Interviewer: The target is a bacterial molybdenum cofactor sulfurase, possibly just one domain of it.

Its sequence is MEYHGLLVLFTVKLLHIYISPEHNYFGHHGKPPGEAPMIEVDEVECVAEKGLVGDRFFGWKEDYKGQVTFFAHEVYERLCEQFQIMGVPPSIFRRNIITKGVDLNTLIGQEFEVQGVRFLGMCECSPCYWMDQAFAEGAEAAMKNNGGLRAKVLSTGALSKES

The starting minibinder is MTEEEKYLEELGIEMAPIFEKLKPIYKKLIKKKGSLEKALKAVKKHMEDEGYPEEAWQIMKKLMRKEFGNQ

This is the structural model for those sequences.
């Protein structure tokens, strides 16, 4: 009988934390159309069952599986090298938490803890065709199986960038 | 008119110029995917991933079918 325990990620580093205050949208009722930026923050409050305070998906839907998204800095580095791209920040991928030192795919279906905050890994954050426009031609294919992690927030607490 | 009808009309007006900018990208996507229906599936996923409202997706679907579908 396997017990589903909590995996405490003592060695993972959070290199960047990004939030976007609004969804991308075409405009609506007195609001201009536009792309909402991803804003880098030093610290973010996670709220159980809701997500990241200040992020576009905070309280989005009951039981939403993408309350927070993670992306591996190692994958970002590999993609930049593969496509010979410099000067593009990891925020181009529009994920919230950029990690170093963990294989995010191992966290699918796993309860895990980072900096005292608990999460449940739900599924891969699958890449979409827009990556070819935003990053480089062929990026969607190159991100296959490495698009990041969608997770639920299980406990309330703060995450901070590692300095 | 109803509040819903007013909202949808305004959303469609606002989306039209954005759709014009997206046409070359969508034309390329249709070619890459091999059909309009496969491209629509990819656009739907992207719009859902970015949190666009369902109404915006329905309008975009209609615009793409009008522009790239059978007359």
């Amino acid at each position: 009988m396997e017990y589903h325990g909590l995996l405490v990620l003592f060695t993972v580093k959070l290199l960047h934390i990004y939030i976007s205050p609004e969804h991308n949208y075409f405009g609506h009722h007195g609001k201009p159309p536009g792309e909402a930026p991803m804003i880098e923050v030093d610290e973010v409050e996670c709220v159980a069952e809701k997500g990241l305070v200040g992020d576009r998906f905070f309280g989005w839907k009951e039981d939403y599986k993408g309350q927070v998204t993670f992306f591996a800095h190692e994958v970002y580095e590999r993609l930049c090298e593969q496509f010979q791209i410099m000067g593009v920040p990891p925020s181009i991928f529009r994920r919230n938490i950029i990690t170093k030192g963990v294989d995010l795919n191992t966290l699918i279906g796993q309860e895990f803890e980072v900096q005292g905050v608990r999460f449940l890994g739900m599924c891969e954050c699958s890449p979409c065709y827009w990556m070819d426009q935003a990053f480089a031609e062929g990026a969607e294919a190159a991100m296959k199986n490495n698009g990041g992690l969608r997770a639920k927030v299980l406990s309330t607490g703060a995450l901070s960038k590692e300095s | 008119m109803t509040e819903e009808e007013k909202y949808l009309e305004e959303l469609g007006i606002e989306m039209a110029p954005i759709f014009e900018k997206l046409k070359p990208i969508y034309k390329k996507l249709i070619k890459k995917k091999g059909s309009l229906e496969k491209a629509l599936k990819a656009v739907k996923k992207h719009m859902e991933d970015e949190g666009y409202p369902e109404e915006a997706w329905q309008i975009m679907k209609k615009l793409m079918r009008k522009e790239f579908g059978n007359q």

What does the site look like?

Designer: The target offers aromatic residues, including Y25, F26, Y129 and W130, beside loops carrying P33, R56, R94 and C125 through C128. The binder meets them mainly with its first two helices. Every structure and change in binding here is a computer prediction, with nothing measured.

Interviewer: What happens with K6T and D49E in the binder?

Designer: K6 has no stable target contact, while D49 forms a salt bridge with target R150. Predicted binding is reduced. The model cannot place this variant confidently, so neither replacement can be singled out.

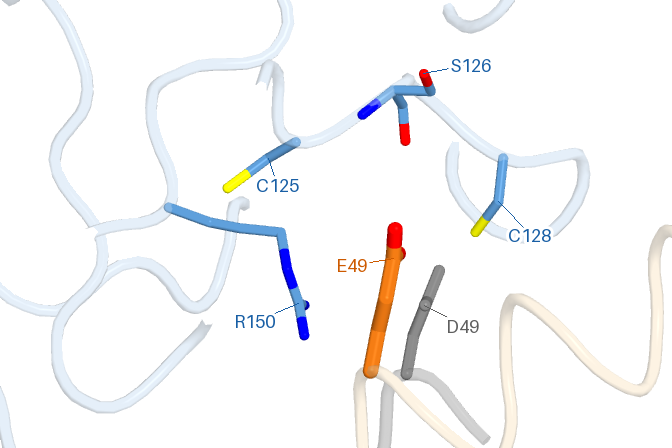
D49E near target C125, S126, C128 and R150, with the old side chain gray, the new one orange and target residues blue. Throughout, dashed lines are the polar contacts of just the one model drawn; the text counts only contacts that most of the models share.

Interviewer: And E50S with A56P?

Designer: Binder E50 hydrogen-bonds to target N24 and pairs with R56 and R94; binder A56 grazes target F26. Predicted binding falls sharply, with no reliable pose. Serine gives up the charge, and proline may disturb the third helix.

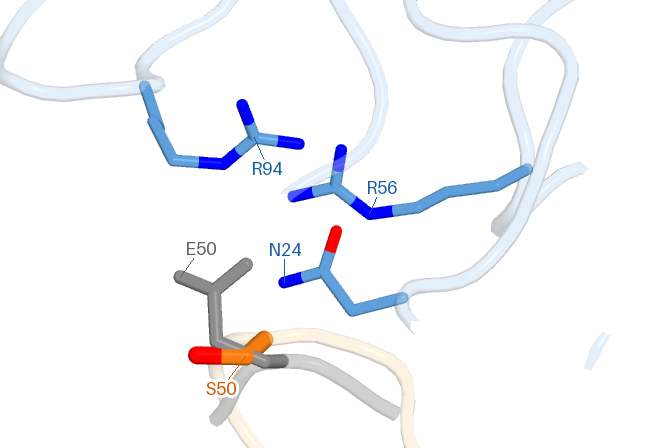
E50S with target N24, R56 and R94.

Interviewer: What about K32P alone?

Designer: Binder K32 makes salt bridges with target D132 and E137. The variant is much less likely to bind, by the model, and its placement is uncertain. Proline removes the positive charge and a backbone hydrogen-bond donor, so both the pairing and the first helix may suffer.

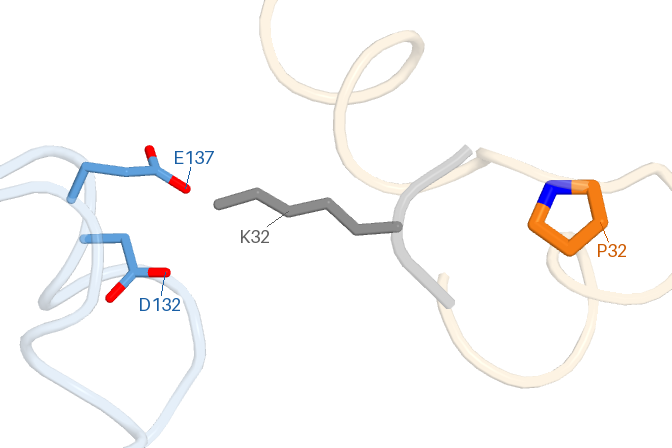
K32P, overlaid on the earlier pose, with target D132 and E137.

Interviewer: How do Y26F and E50I fare?

Designer: Binder Y26 brushes target Y129, and E50 holds the arginines. Predicted binding is greatly reduced, and no dependable pose emerges. Isoleucine cannot pair with arginine, a plausible cause, though the lost tyrosine hydroxyl could contribute.

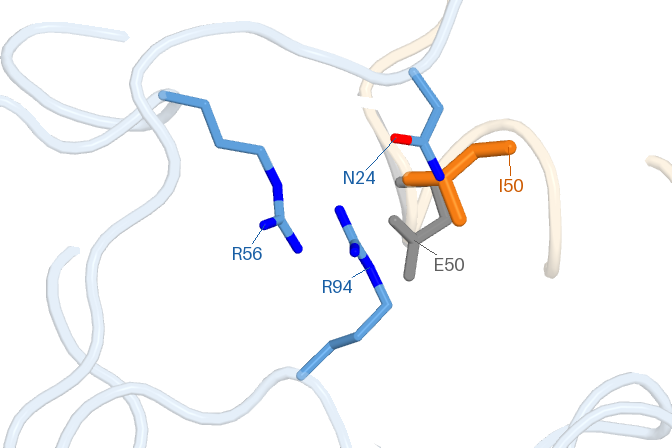
E50I, overlaid on the earlier pose, with target N24, R56 and R94.

Interviewer: Suppose the replacements are E10L and I25M.

Designer: Binder E10 lightly touches target H29, while I25 rests against W130 and Q133. The model rates this variant less likely to bind. Without a trustworthy pose, there are no contacts to explain why.

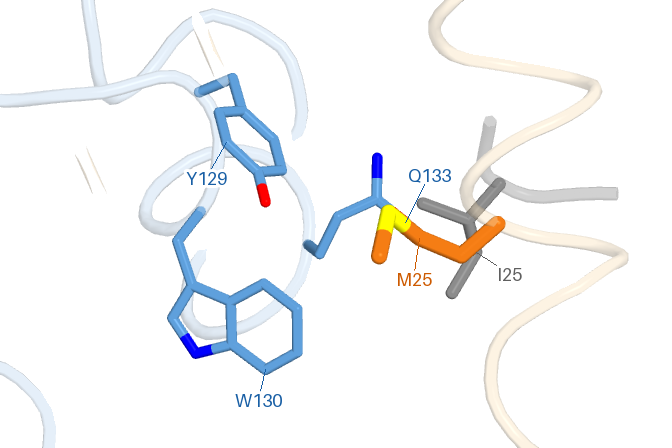
I25M with target Y129, W130 and Q133.

Interviewer: What do Y52F and M60F do?

Designer: Y52, in a binder loop, lies against target N24, Y25 and F26, and binder M60 also meets F26. Predicted binding drops, and the pose is unresolved. The missing hydroxyl or the stiffer ring at 60 could be responsible.

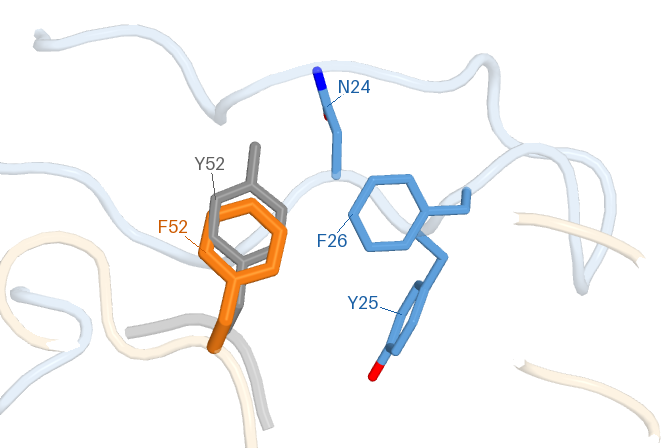
Y52F with target N24, Y25 and F26.

Interviewer: And P17L?

Designer: P17 sits in the binder's first helix without a lasting target contact. Predicted binding is improved, and this becomes the baseline. L17 only grazes target P33, but binder L11 and P53 now reach target Y25. Removing proline probably lets the helix settle better against the site.

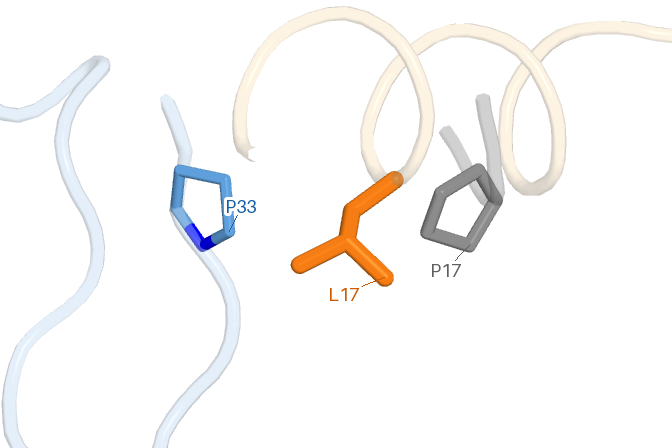
P17L with target P33.

Interviewer: From there, what about D49S and E50I?

Designer: Binder D49 pairs with target R150, and E50 with R56 and R94. Predicted binding is far weaker, with no convincing placement. Stripping neighboring acids from an arginine-rich patch is the likely cost, though their shares are unknown.

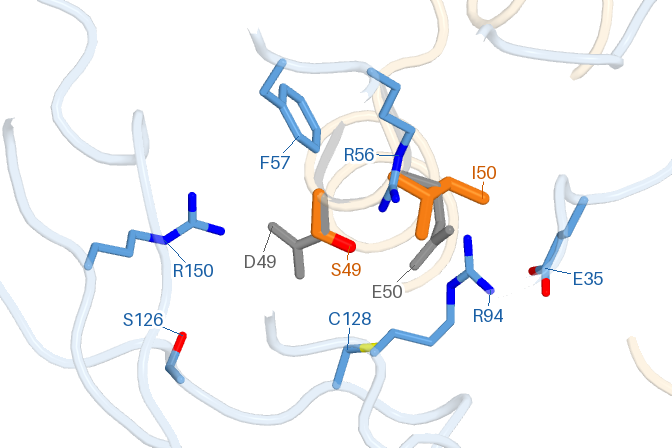
E50I and D49S, overlaid on the earlier pose, with target E35, R56, F57, R94, S126, C128 and R150.

Interviewer: How about L29I with E48K?

Designer: Binder L29 leans on target Y129; E48 has no persistent contact. By the model, binding becomes much less likely, and the pose is uncertain. Isoleucine suits helices less well, and lysine adds positive charge near an already basic patch; either might matter.

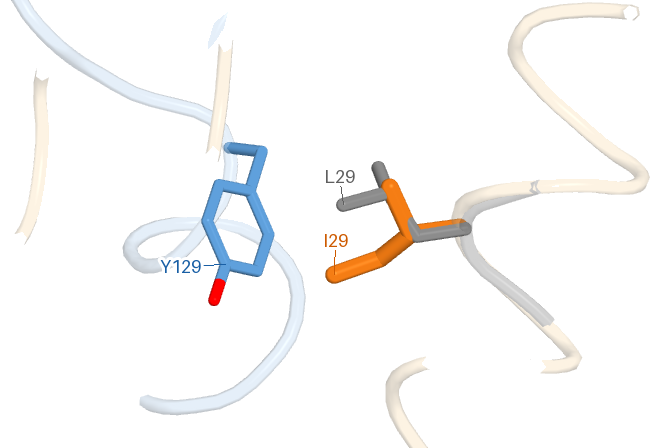
L29I, overlaid on the earlier pose, with target Y129.

Interviewer: What happens with D49F and G51W?

Designer: Binder D49 has its R150 bridge, and loop residue G51 skims target Y25, F57 and W60. Predicted binding is reduced. F49 reaches target R94 and C125, and W51 meets E22, H23, R56 and W60. However, the binder loses its salt bridges from K32 to E137 and from E50 to R56, suggesting that the added bulk shifts it.

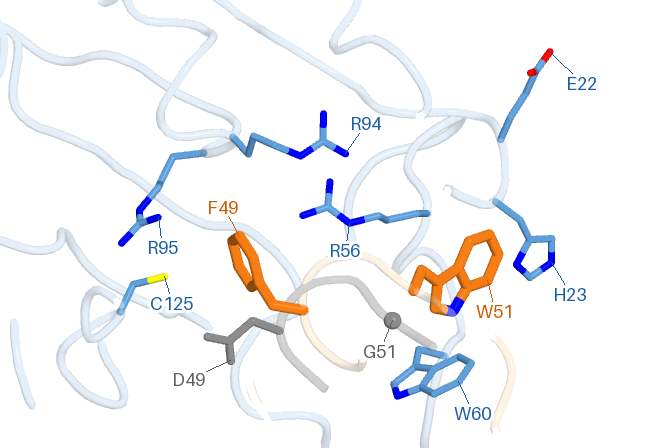
G51W and D49F with target E22, H23, R56, W60, R94, R95 and C125.

Interviewer: And E14D?

Designer: Binder E14 lies against target F26 and P33 and hydrogen-bonds to the G27 backbone. The model finds the variant less likely to bind. D14 keeps only a backbone-to-backbone bond with G27, while binder L11 loses Y25 and I18 loses P33. Aspartate probably brings charge too close to this nonpolar surface, and it favors helices less.

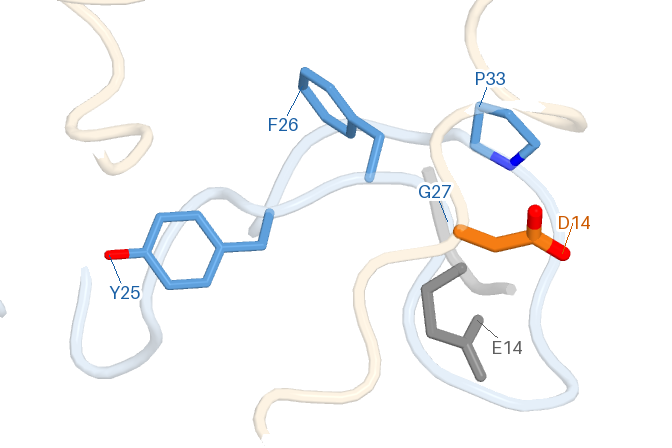
E14D with target Y25, F26, G27 and P33.

Interviewer: What about E14A together with D49F?

Designer: The binder gives up E14, beside target F26, G27 and P33, and D49, paired with R150. Predicted binding improves, making this the baseline. A14 touches F26, while F49 nestles against R94, R95 and C125 and bonds through its backbone to R56. Alanine suits a helix, and a ring can lie flat against arginine, but neither replacement is isolated. Since F49 appears here too, the earlier setback may owe more to W51.

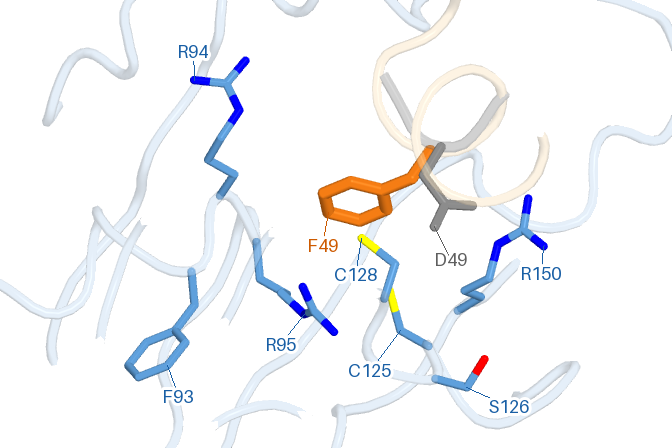
D49F with target F93, R94, R95, C125, S126, C128 and R150.

Interviewer: How do L22N and P53S fare?

Designer: Binder L22 contacts target W130, and loop residue P53 contacts Y25. This variant is more likely to bind, by the model, and is carried forward as the baseline. N22 still touches W130, S53 makes a backbone hydrogen bond to Y25, and binder A14 gains P33. Serine may free the loop to form that bond; the contacts show no clear advantage for asparagine.

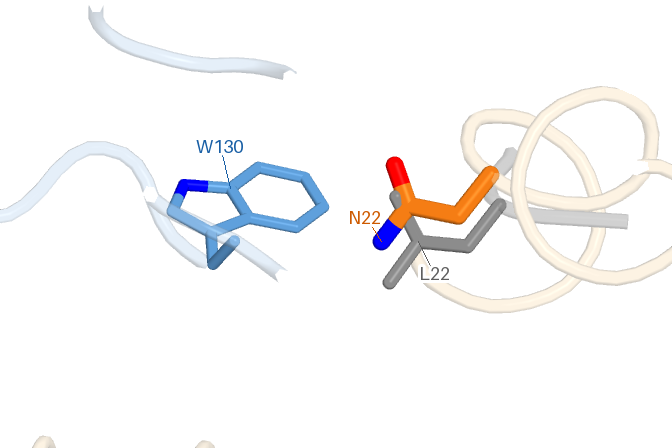
L22N with target W130.

Interviewer: And E50Y alone?

Designer: Binder E50 now has a salt bridge with target R94 and a backbone hydrogen bond with R56. Predicted binding is greatly reduced. Y50 touches R94 and W130 but makes neither bond, and binder K32 loses D132 while K45 loses S126. Together with the serine and isoleucine variants, this suggests that position 50 needs its acid.

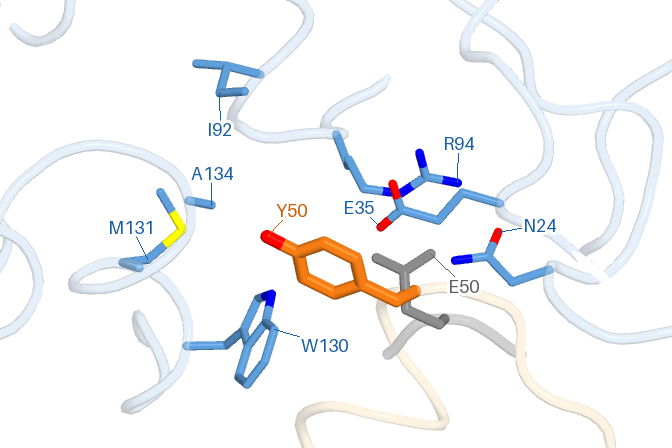
E50Y with target N24, E35, I92, R94, W130, M131 and A134.

Interviewer: What do L29M and A42Q do?

Designer: Binder L29 and A42 both sit against target Y129. There is a large loss in predicted binding. M29 extends to W130, and Q42 touches C128 and hydrogen-bonds to the Y129 backbone, yet binder V43 and H46 lose Y129. The longer side chains may displace a fit that is already snug.

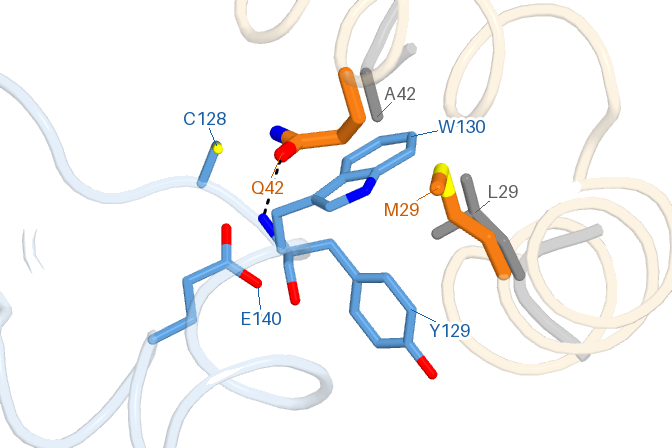
A42Q and L29M with target C128, Y129, W130 and E140.

Interviewer: And L29Q with E48D?

Designer: Binder L29 meets target Y129, while E48 just brushes F57. Binding is less likely, by the model. Q29 still touches Y129 and D48 skims F57 and Y64, so the contacts explain little. Polar glutamine may cover the ring less favorably than leucine.

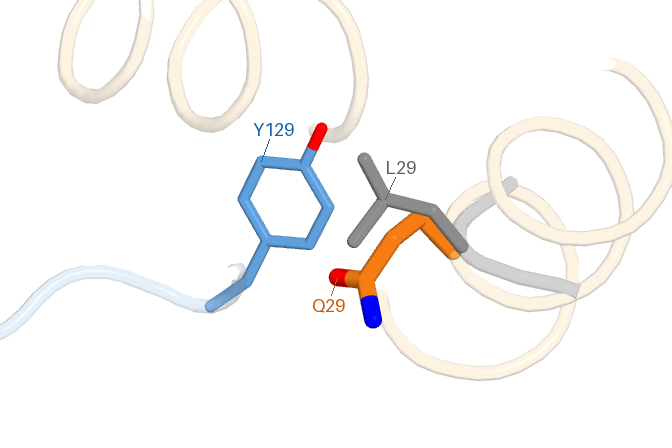
L29Q with target Y129.

Interviewer: What about A14T and F49L?

Designer: Binder A14 touches target P33, and F49 lies against R94, R95 and C125. Predicted binding is much reduced. T14 has no stable contact, and L49 touches C128 instead of the ring's partners. Branched threonine may fit the helix poorly, and leucine lacks a flat face for the arginines, but the effects cannot be separated.

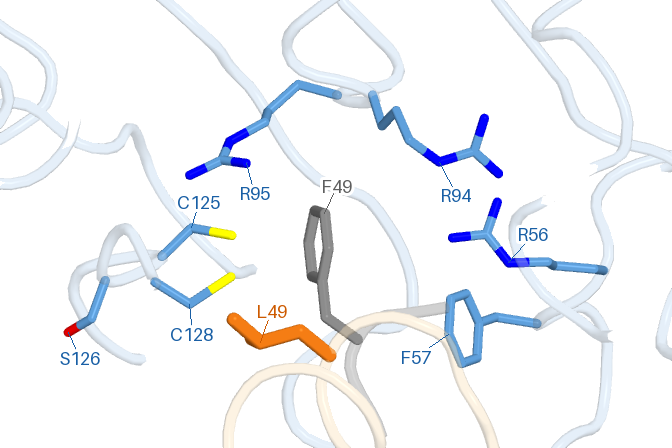
F49L with target R56, F57, R94, R95, C125, S126 and C128.

Interviewer: Which design comes out best overall?

Designer: The one carrying E14A, P17L, L22N, D49F and P53S. Its predicted binding is greatly improved over the start, and its modelled interface is confident.

Its sequence is MTEEEKYLEELGIAMALIFEKNKPIYKKLIKKKGSLEKALKAVKKHMEFEGYSEEAWQIMKKLMRKEFGNQ

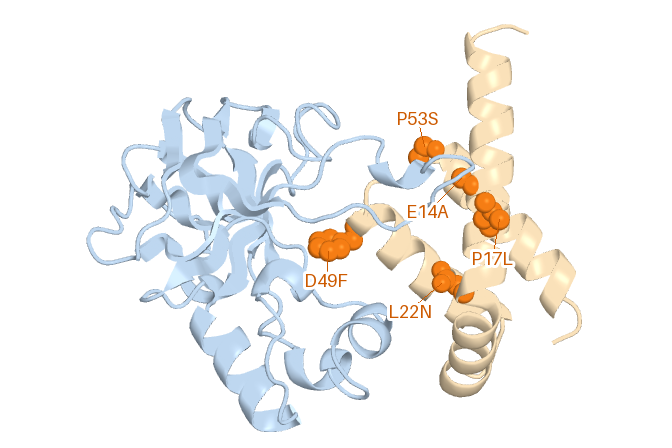
The final complex, with the target pale blue, the binder pale orange and side chains that differ from the start as orange spheres.

Interviewer: So what does this target want from a binder?

Designer: The predictions favor glutamate at binder position 50, facing target R94, and lysine at 32, facing D132 and E137. Beside the acid, they favor phenylalanine at 49 against R94, R95 and C125. Along the first helix, they favor leucine over proline at 17 and a small alanine at 14, both near target P33.

Target Y129 and W130 are covered by binder N22, I25, L29, A42, V43 and H46, and target Y25 by Y52 and the backbone of S53. Preferences at these positions, and at 14 and 49, rest largely on paired replacements and are less certain.

The model argues against proline at 17 or 32, aspartate at 14 and losing the acid at 50. More tentatively, it disfavors extra bulk at 29, 42 or 51, where new contacts come at the expense of existing ones.